# Side-chain swaps in a minibinder against an HPr domain-containing protein

The target was an HPr domain-containing protein from Eubacteriales.

Target sequence: MKTVRISLNSIDKVKSFVNELVRYSDVDFDLVSGRYVIDAKSIMGIFSLDLSKPIDLNIHADDGEMEDILSHLAPYII

Starting binder sequence: SAEEEALARRVLQQFYGEIERHFSRIFRLAMAGDEAGAGREFEALIKDFEEDPEAKKLSKEEQEITKRSLRMQHDLLIEMYRDYLAQ

This is the structural model for those sequences.
Amino acid sequence: MKTVRISLNSIDKVKSFVNELVRYSDVDFDLVSGRYVIDAKSIMGIFSLDLSKPIDLNIHADDGEMEDILSHLAPYII
Amino acid sequence: SAEEEALARRVLQQFYGEIERHFSRIFRLAMAGDEAGAGREFEALIKDFEEDPEAKKLSKEEQEITKRSLRMQHDLLIEMYRDYLAQ
């Protein structure tokens, strides 16, 4: 598991972010904001978080997929 | 607006379980290519929200802002899965 800090402070970012995550059907992703932990592939879950602030993303992938995931998520990582 | 977004967020958190259950069903229907079924489930979500005694305690403005947010989220979900299924 690897944790990165991301920004999802616009609707366009939310859409493109989730589009990237659904490419990895066998990988679990969690968004953590304060005490809230939600499925990062859930649009409703994302909009329940405070998107004006940085959010932690937990990536449950092996080393092989991790490099590819991080490269595609680079636009959101801060 | 930032104020409307914060309000919608607060309501989504208050009604999280019920709203999330509806969106889970919407997600499954959309993934199966059943967009009409997803639309019917969204209308059921709106009806359930409107009839909820706790939701009725919200002002009309708060309810309207929330329903607009739910509609935007539904449209976004459908748009995403149209693109996914078209590949």
């Amino acid at each position: 598991m690897k944790t990165v800090r991301i920004s999802l402070n616009s609707i366009d970012k939310v859409k493109s972010f989730v589009n990237e995550l659904v490419r990895y059907s066998d990988v679990d992703f969690d968004l953590v904001s304060g005490r809230y932990v939600i499925d990062a592939k859930s649009i409703m879950g994302i909009f329940s978080l405070d998107l004006s602030k940085p959010i932690d993303l937990n990536i449950h992938a092996d080393d092989g997929e991790m490099e590819d995931i991080l490269s595609h998520l680079a636009p959101y990582i801060i | 607006s930032a104020e409307e977004e914060a309000l919608a967020r607060r309501v989504l958190q208050q009604f999280y379980g019920e709203i999330e259950r509806h969106f889970s069903r919407i997600f499954r229907l959309a993934m199966a290519g059943d967009e009409a079924g997803a639309g019917r489930e969204f209308e059921a979500l709106i009806k359930d929200f409107e009839e909820d005694p706790e939701a009725k305690k919200l002002s009309k403005e708060e309810q309207e802002i929330t329903k607009r947010s739910l509609r935007m989220q539904h449209d976004l979900l459908i748009e995403m899965y149209r693109d996914y299924l078209a590949q």

Every structure and binding outcome described here was predicted by computation, not measured.

## Glutamine 13 to isoleucine

Gln13, in the binder's first helix, lay against target Tyr36 and Ser48 and hydrogen-bonded to the Ser48 backbone. With isoleucine there, predicted affinity decreased sharply. The mutant could not be placed reliably on the target, perhaps because a hydrocarbon side chain cannot supply that hydrogen bond.

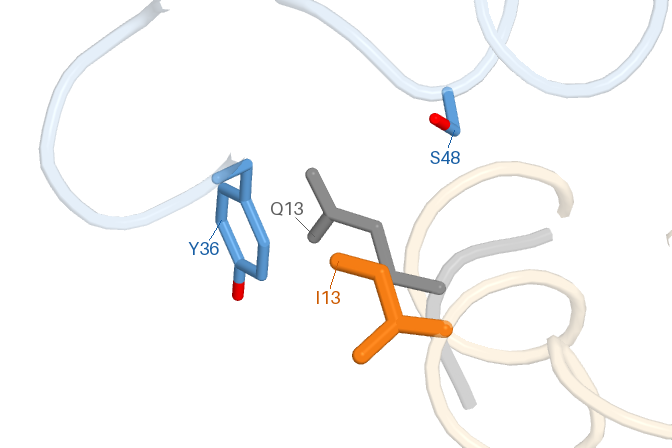
Binder glutamine 13 (gray) to isoleucine (orange), with target Tyr36 and Ser48 in blue. Throughout, dashed lines are the polar contacts of just the one model drawn; some don't hold up in repeat predictions, and the text doesn't count them.

## Leucine 7 to isoleucine

Leu7, in the same binder helix, had no lasting contact with the target. The modelled interface improved, and the swap was carried forward. Ile7 also stayed clear of the target, although binder Gln73 gained a contact with target Met44. Any effect was probably indirect, and the contacts do not establish its cause.

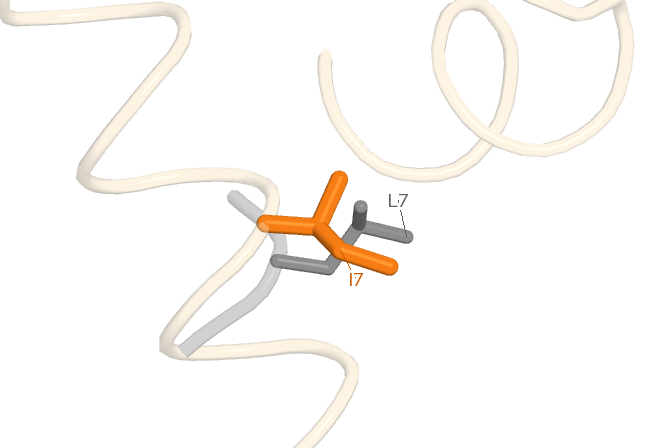
Binder leucine 7 to isoleucine, with no target residue near enough to draw.

## Methionine 80 to tyrosine

Met80, in the binder's fourth helix, rested on target Val18, Asn19 and Ile43. Predicted binding was greatly reduced relative to the best design so far. No dependable complex emerged, suggesting that a rigid aromatic ring was too bulky here.

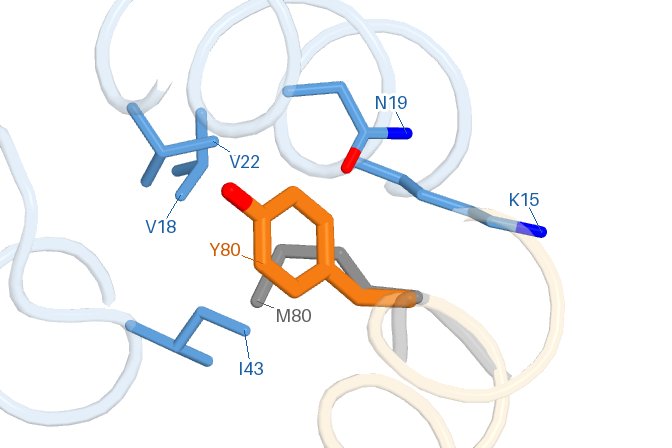
Binder methionine 80 to tyrosine, overlaid on the earlier pose beside target Lys15, Val18, Asn19, Val22 and Ile43.

## Glutamine 73 to phenylalanine

Binder Gln73, also in the fourth helix, touched target Ile43, Met44 and Phe47. The modelled interface deteriorated severely with phenylalanine, leaving the binding mode uncertain. Although these neighbours are hydrophobic, they may have left no room for a ring.

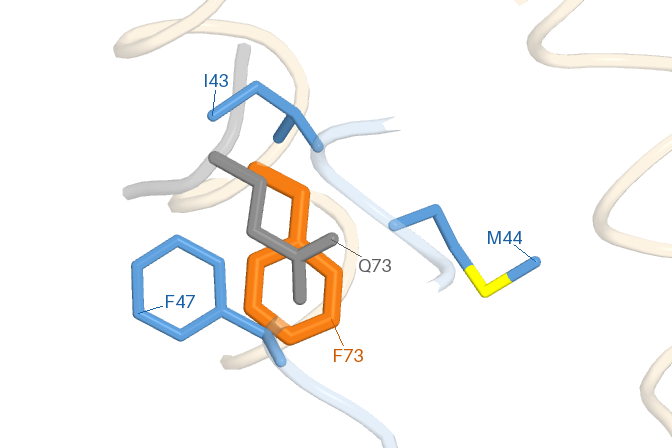
Binder glutamine 73 to phenylalanine, with target Ile43, Met44 and Phe47.

## Leucine 77 to phenylalanine

One helical turn along, binder Leu77 only grazed target Ile43. Predicted affinity decreased steeply, and the mutant had no trustworthy placement. So marginal a contact hardly explains the loss; the larger side chain may have disturbed the binder's own packing.

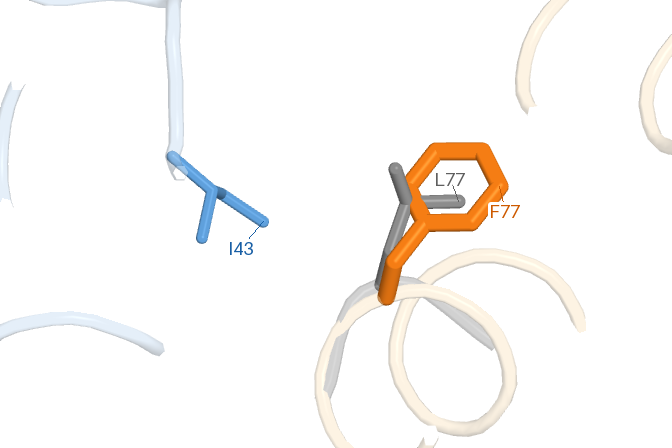
Binder leucine 77 to phenylalanine, beside target Ile43.

## Leucine 76 to glutamate

Binder Leu76 sat among target Ile11, Lys15 and Phe47. Glutamate left predicted binding much reduced, with no well-defined complex. Despite the nearby lysine, burying a carboxylate against isoleucine and phenylalanine would probably be costly.

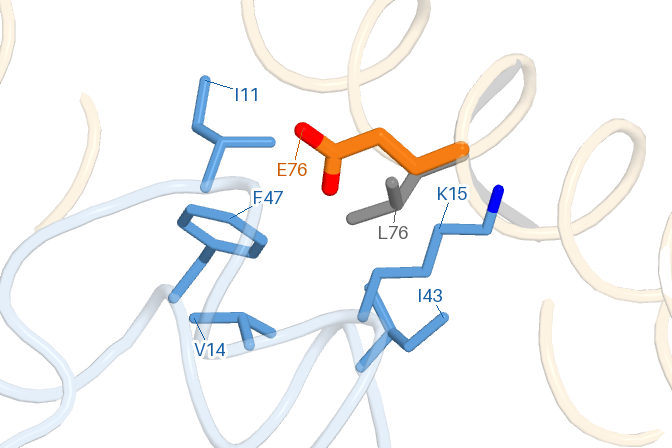
Binder leucine 76 to glutamate, overlaid on the earlier pose among target Ile11, Val14, Lys15, Ile43 and Phe47.

## Tyrosine 16 to glutamate and glutamine 73 to isoleucine

Tyr16, in the binder's first helix, covered target Ile38, Met44, Gly45 and Ser48, while binder Gln73 met target Ile43, Met44 and Phe47. The modelled interface deteriorated greatly, and the new contacts could not be read. Trading a broad aromatic surface for a charge was a plausible cause, but neither swap was tested alone.

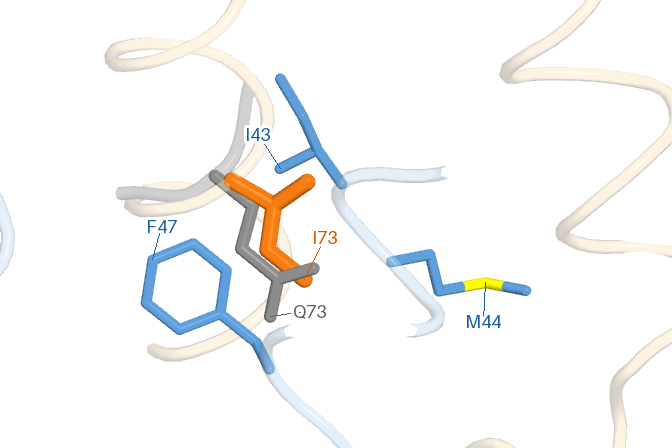
Binder glutamine 73 to isoleucine, with target Ile43, Met44 and Phe47.

## Isoleucine 19 to valine and glutamine 73 to valine

Binder Ile19 reached target Met44 from the first helix, and binder Gln73 touched that methionine along with target Ile43 and Phe47. A large decrease in predicted affinity followed, without a credible bound arrangement. Either shorter side chain might have loosened the packing around the methionine.

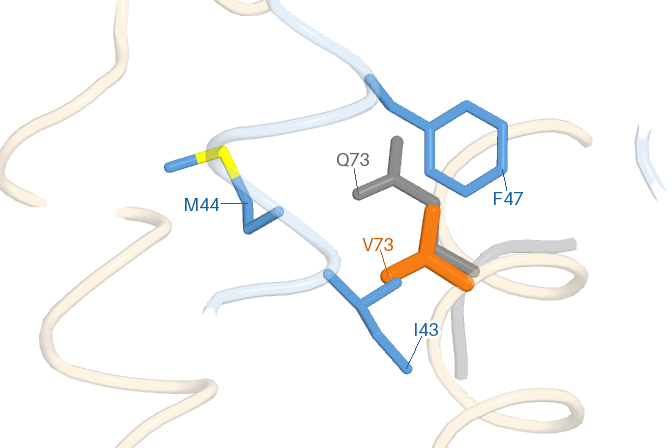
Binder glutamine 73 to valine, with target Ile43, Met44 and Phe47.

## Tyrosine 16 to threonine and leucine 76 to methionine

Binder Tyr16 lay across target Ile38, Met44, Gly45 and Ser48, and binder Leu76 against target Ile11, Lys15 and Phe47. Predicted binding was strongly reduced, and the mutant's position was unresolved. Threonine probably could not cover what the ring had covered, though the more flexible methionine may also have contributed.

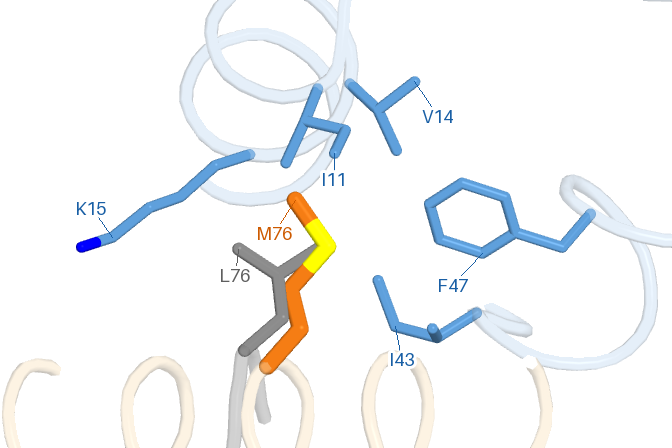
Binder leucine 76 to methionine, among target Ile11, Val14, Lys15, Ile43 and Phe47.

## Glutamine 13 to phenylalanine and glutamate 20 to methionine

In the best design so far, binder Gln13 hydrogen-bonded to target Tyr36 and the Ser48 backbone. Binder Glu20 hydrogen-bonded to target Ser42 and touched Met44. With both replaced, the modelled interface deteriorated badly and had no reliable geometry. The loss of polar partners was a likely reason, although the share of each swap remained unknown.

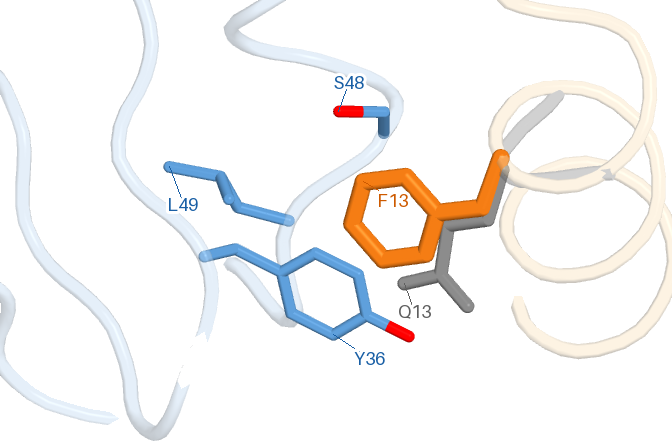
Binder glutamine 13 to phenylalanine, overlaid on the earlier pose near target Tyr36, Ser48 and Leu49.

## Methionine 80 to valine

Binder Met80 contacted target Val18, Asn19 and Ile43. Predicted affinity increased greatly, and valine joined Ile7 in the best design so far. Val80 kept the contacts with Val18 and Asn19 but no longer reached Ile43, and binder Gln73 lost touch with target Met44. Added contact therefore did not explain the gain. Given the tyrosine result, a compact side chain may simply have fitted more easily against the target helix.

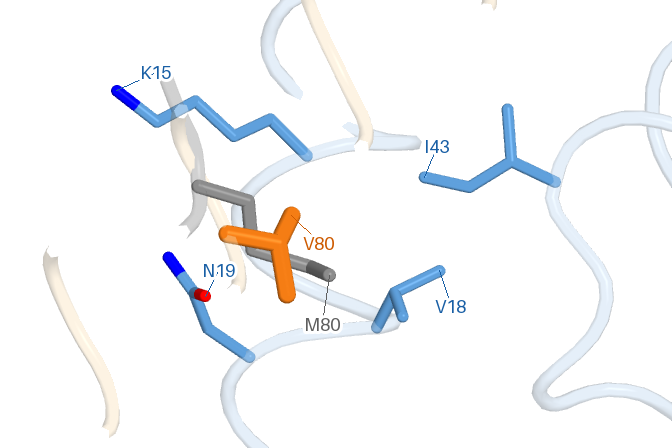
Binder methionine 80 to valine, with target Lys15, Val18, Asn19 and Ile43.

## Isoleucine 19 to valine and leucine 76 to asparagine

Binder Ile19 touched target Met44, while binder Leu76 now met target Ile11, Lys15, Ile43 and Phe47. The pair of swaps reduced predicted binding substantially, and no convincing complex formed. An amide probably suited the largely nonpolar hollow poorly, but the shortening at position 19 could also have mattered.

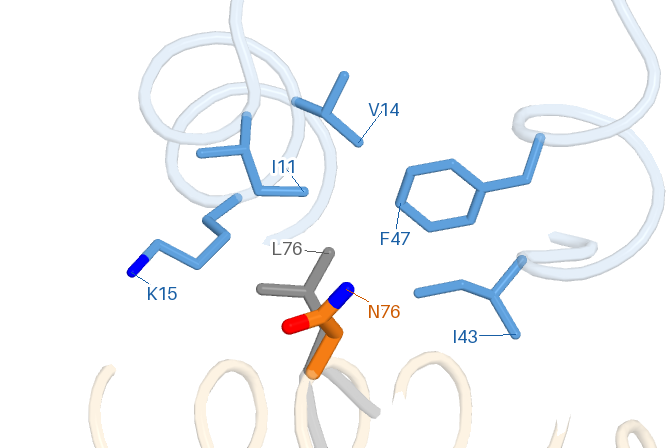
Binder leucine 76 to asparagine, among target Ile11, Val14, Lys15, Ile43 and Phe47.

## Leucine 76 to phenylalanine

This mutant changed only binder Leu76, nestled between target Ile11, Lys15, Ile43 and Phe47. Predicted affinity decreased sharply, and the binder's orientation became uncertain. Hydrophobicity alone was apparently insufficient, and the hollow seemed to select for leucine's size and shape.

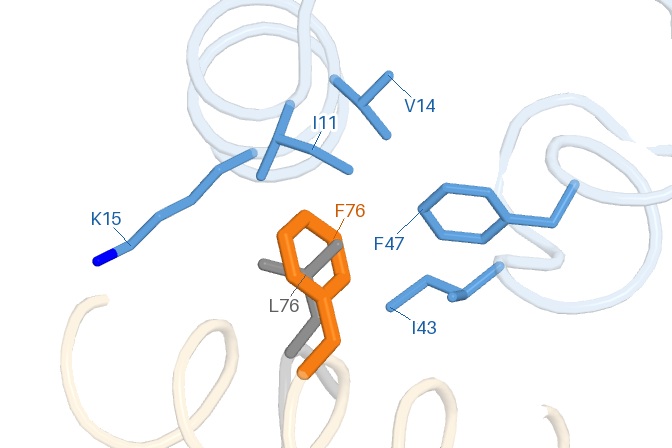
Binder leucine 76 to phenylalanine, among target Ile11, Val14, Lys15, Ile43 and Phe47.

## Leucine 76 to histidine and valine 80 to lysine

Binder Leu76 occupied the same hollow, and binder Val80 lay one turn away on target Val18 and Asn19. The modelled interface deteriorated severely, yielding no dependable contacts. Both swaps brought polar groups to mostly nonpolar surface, and the lysine might have been repelled by target Lys15; their effects could not be separated.

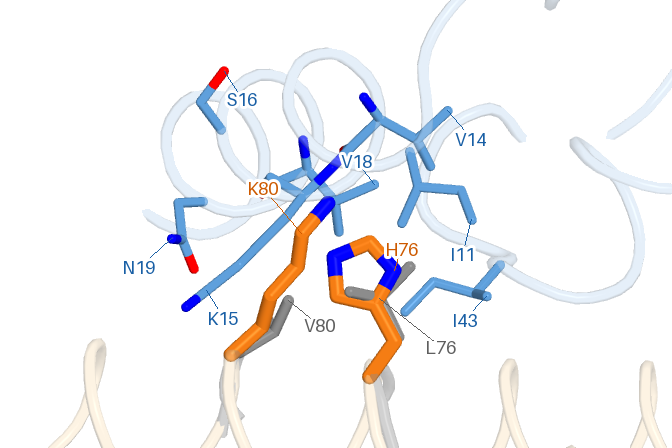
Binder leucine 76 to histidine and valine 80 to lysine, overlaid on the earlier pose near target residues including Ile11, Lys15, Val18, Asn19, Ile43 and Phe47.

## Phenylalanine 27 to arginine and aspartate 75 to asparagine

Neither Phe27, in the binder's first helix, nor Asp75, in its fourth, touched the target consistently. Predicted binding was improved, and both swaps were kept. Arg27 formed a salt bridge with target Asp39 and a hydrogen bond to the backbone of target Lys41, whereas Asn75 made no lasting contact. Elsewhere, binder Tyr81 gained contact with target Val22, and binder Asp83 lost its salt bridge to target Lys15. The long, positively charged arginine offered a plausible explanation, but no mutant isolated it.

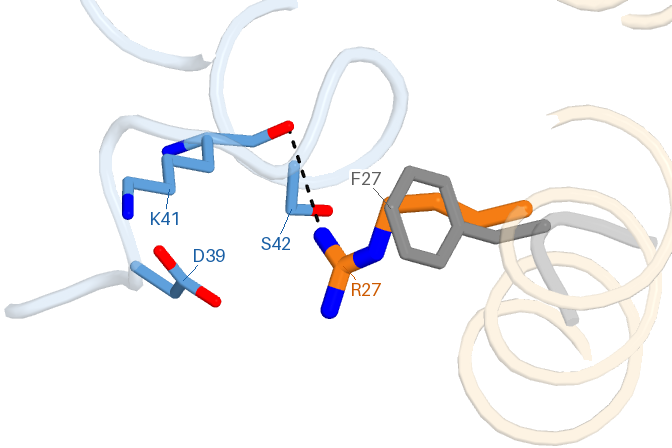
Binder phenylalanine 27 to arginine, with target Asp39, Lys41 and Ser42.

## Valine 80 to tryptophan and aspartate 83 to tyrosine

Binder Val80 now touched target Val18, Asn19 and Val22, and binder Asp83 hydrogen-bonded to that asparagine. Predicted affinity decreased greatly, and the mutant found no settled position. Crowding by tryptophan would agree with the earlier tyrosine result at position 80, although losing the aspartate's hydrogen bond may have contributed.

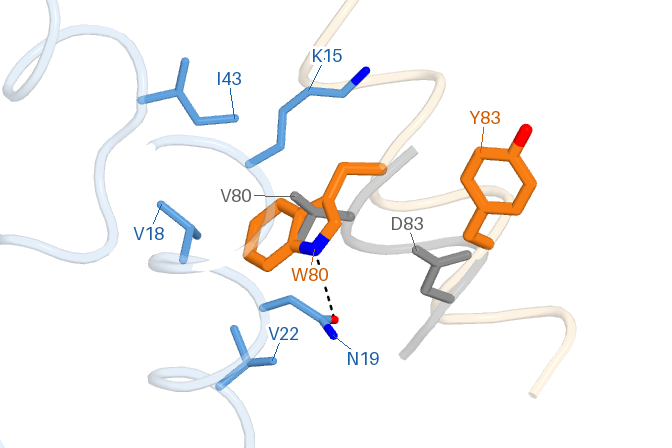
Binder valine 80 to tryptophan and aspartate 83 to tyrosine, with target Lys15, Val18, Asn19, Val22 and Ile43.

## The resulting design and the target's preferences

The best design overall combined leucine 7 to isoleucine, phenylalanine 27 to arginine, aspartate 75 to asparagine and methionine 80 to valine. Its predicted binding was greatly improved over the start, and its interface was modelled with confidence.

Final binder sequence: SAEEEAIARRVLQQFYGEIERHFSRIRRLAMAGDEAGAGREFEALIKDFEEDPEAKKLSKEEQEITKRSLRMQHNLLIEVYRDYLAQ

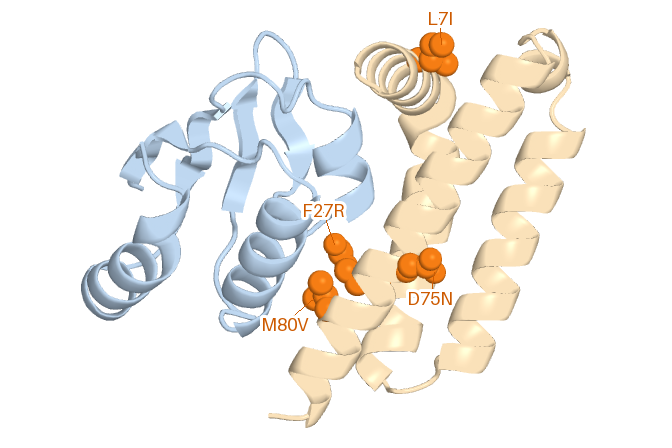
The whole final complex, with the target pale blue, the binder pale orange and the side chains that differ from the start as orange spheres.

The predictions favored a closely fitted, largely hydrophobic centre presented by two binder helices. From the first, Leu12, Tyr16, Ile19 and Phe23 gathered around target Met44. From the fourth, Met72, Gln73 and Leu76 met target Phe47. Leucine was preferred at binder position 76, glutamine at 73, and compact valine at 80, against target Val18, Asn19 and Val22.

Around this centre, the models favored matched polar groups, notably binder Gln13 bonding to target Tyr36 and the Ser48 backbone. Binder Arg9, Arg27 and Glu79 paired with target Asp50, Asp39 and Lys15, respectively, while binder Glu20 and Asp83 hydrogen-bonded to target Ser42 and Asn19. None of these charged binder residues was tested alone.

The predictions argued most directly against aromatic rings at binder positions 73, 76, 77 and 80, a negative charge at 76, and a nonpolar replacement for Gln13. Smaller side chains at 16 and 19 also fared poorly, though they were tried only alongside other swaps.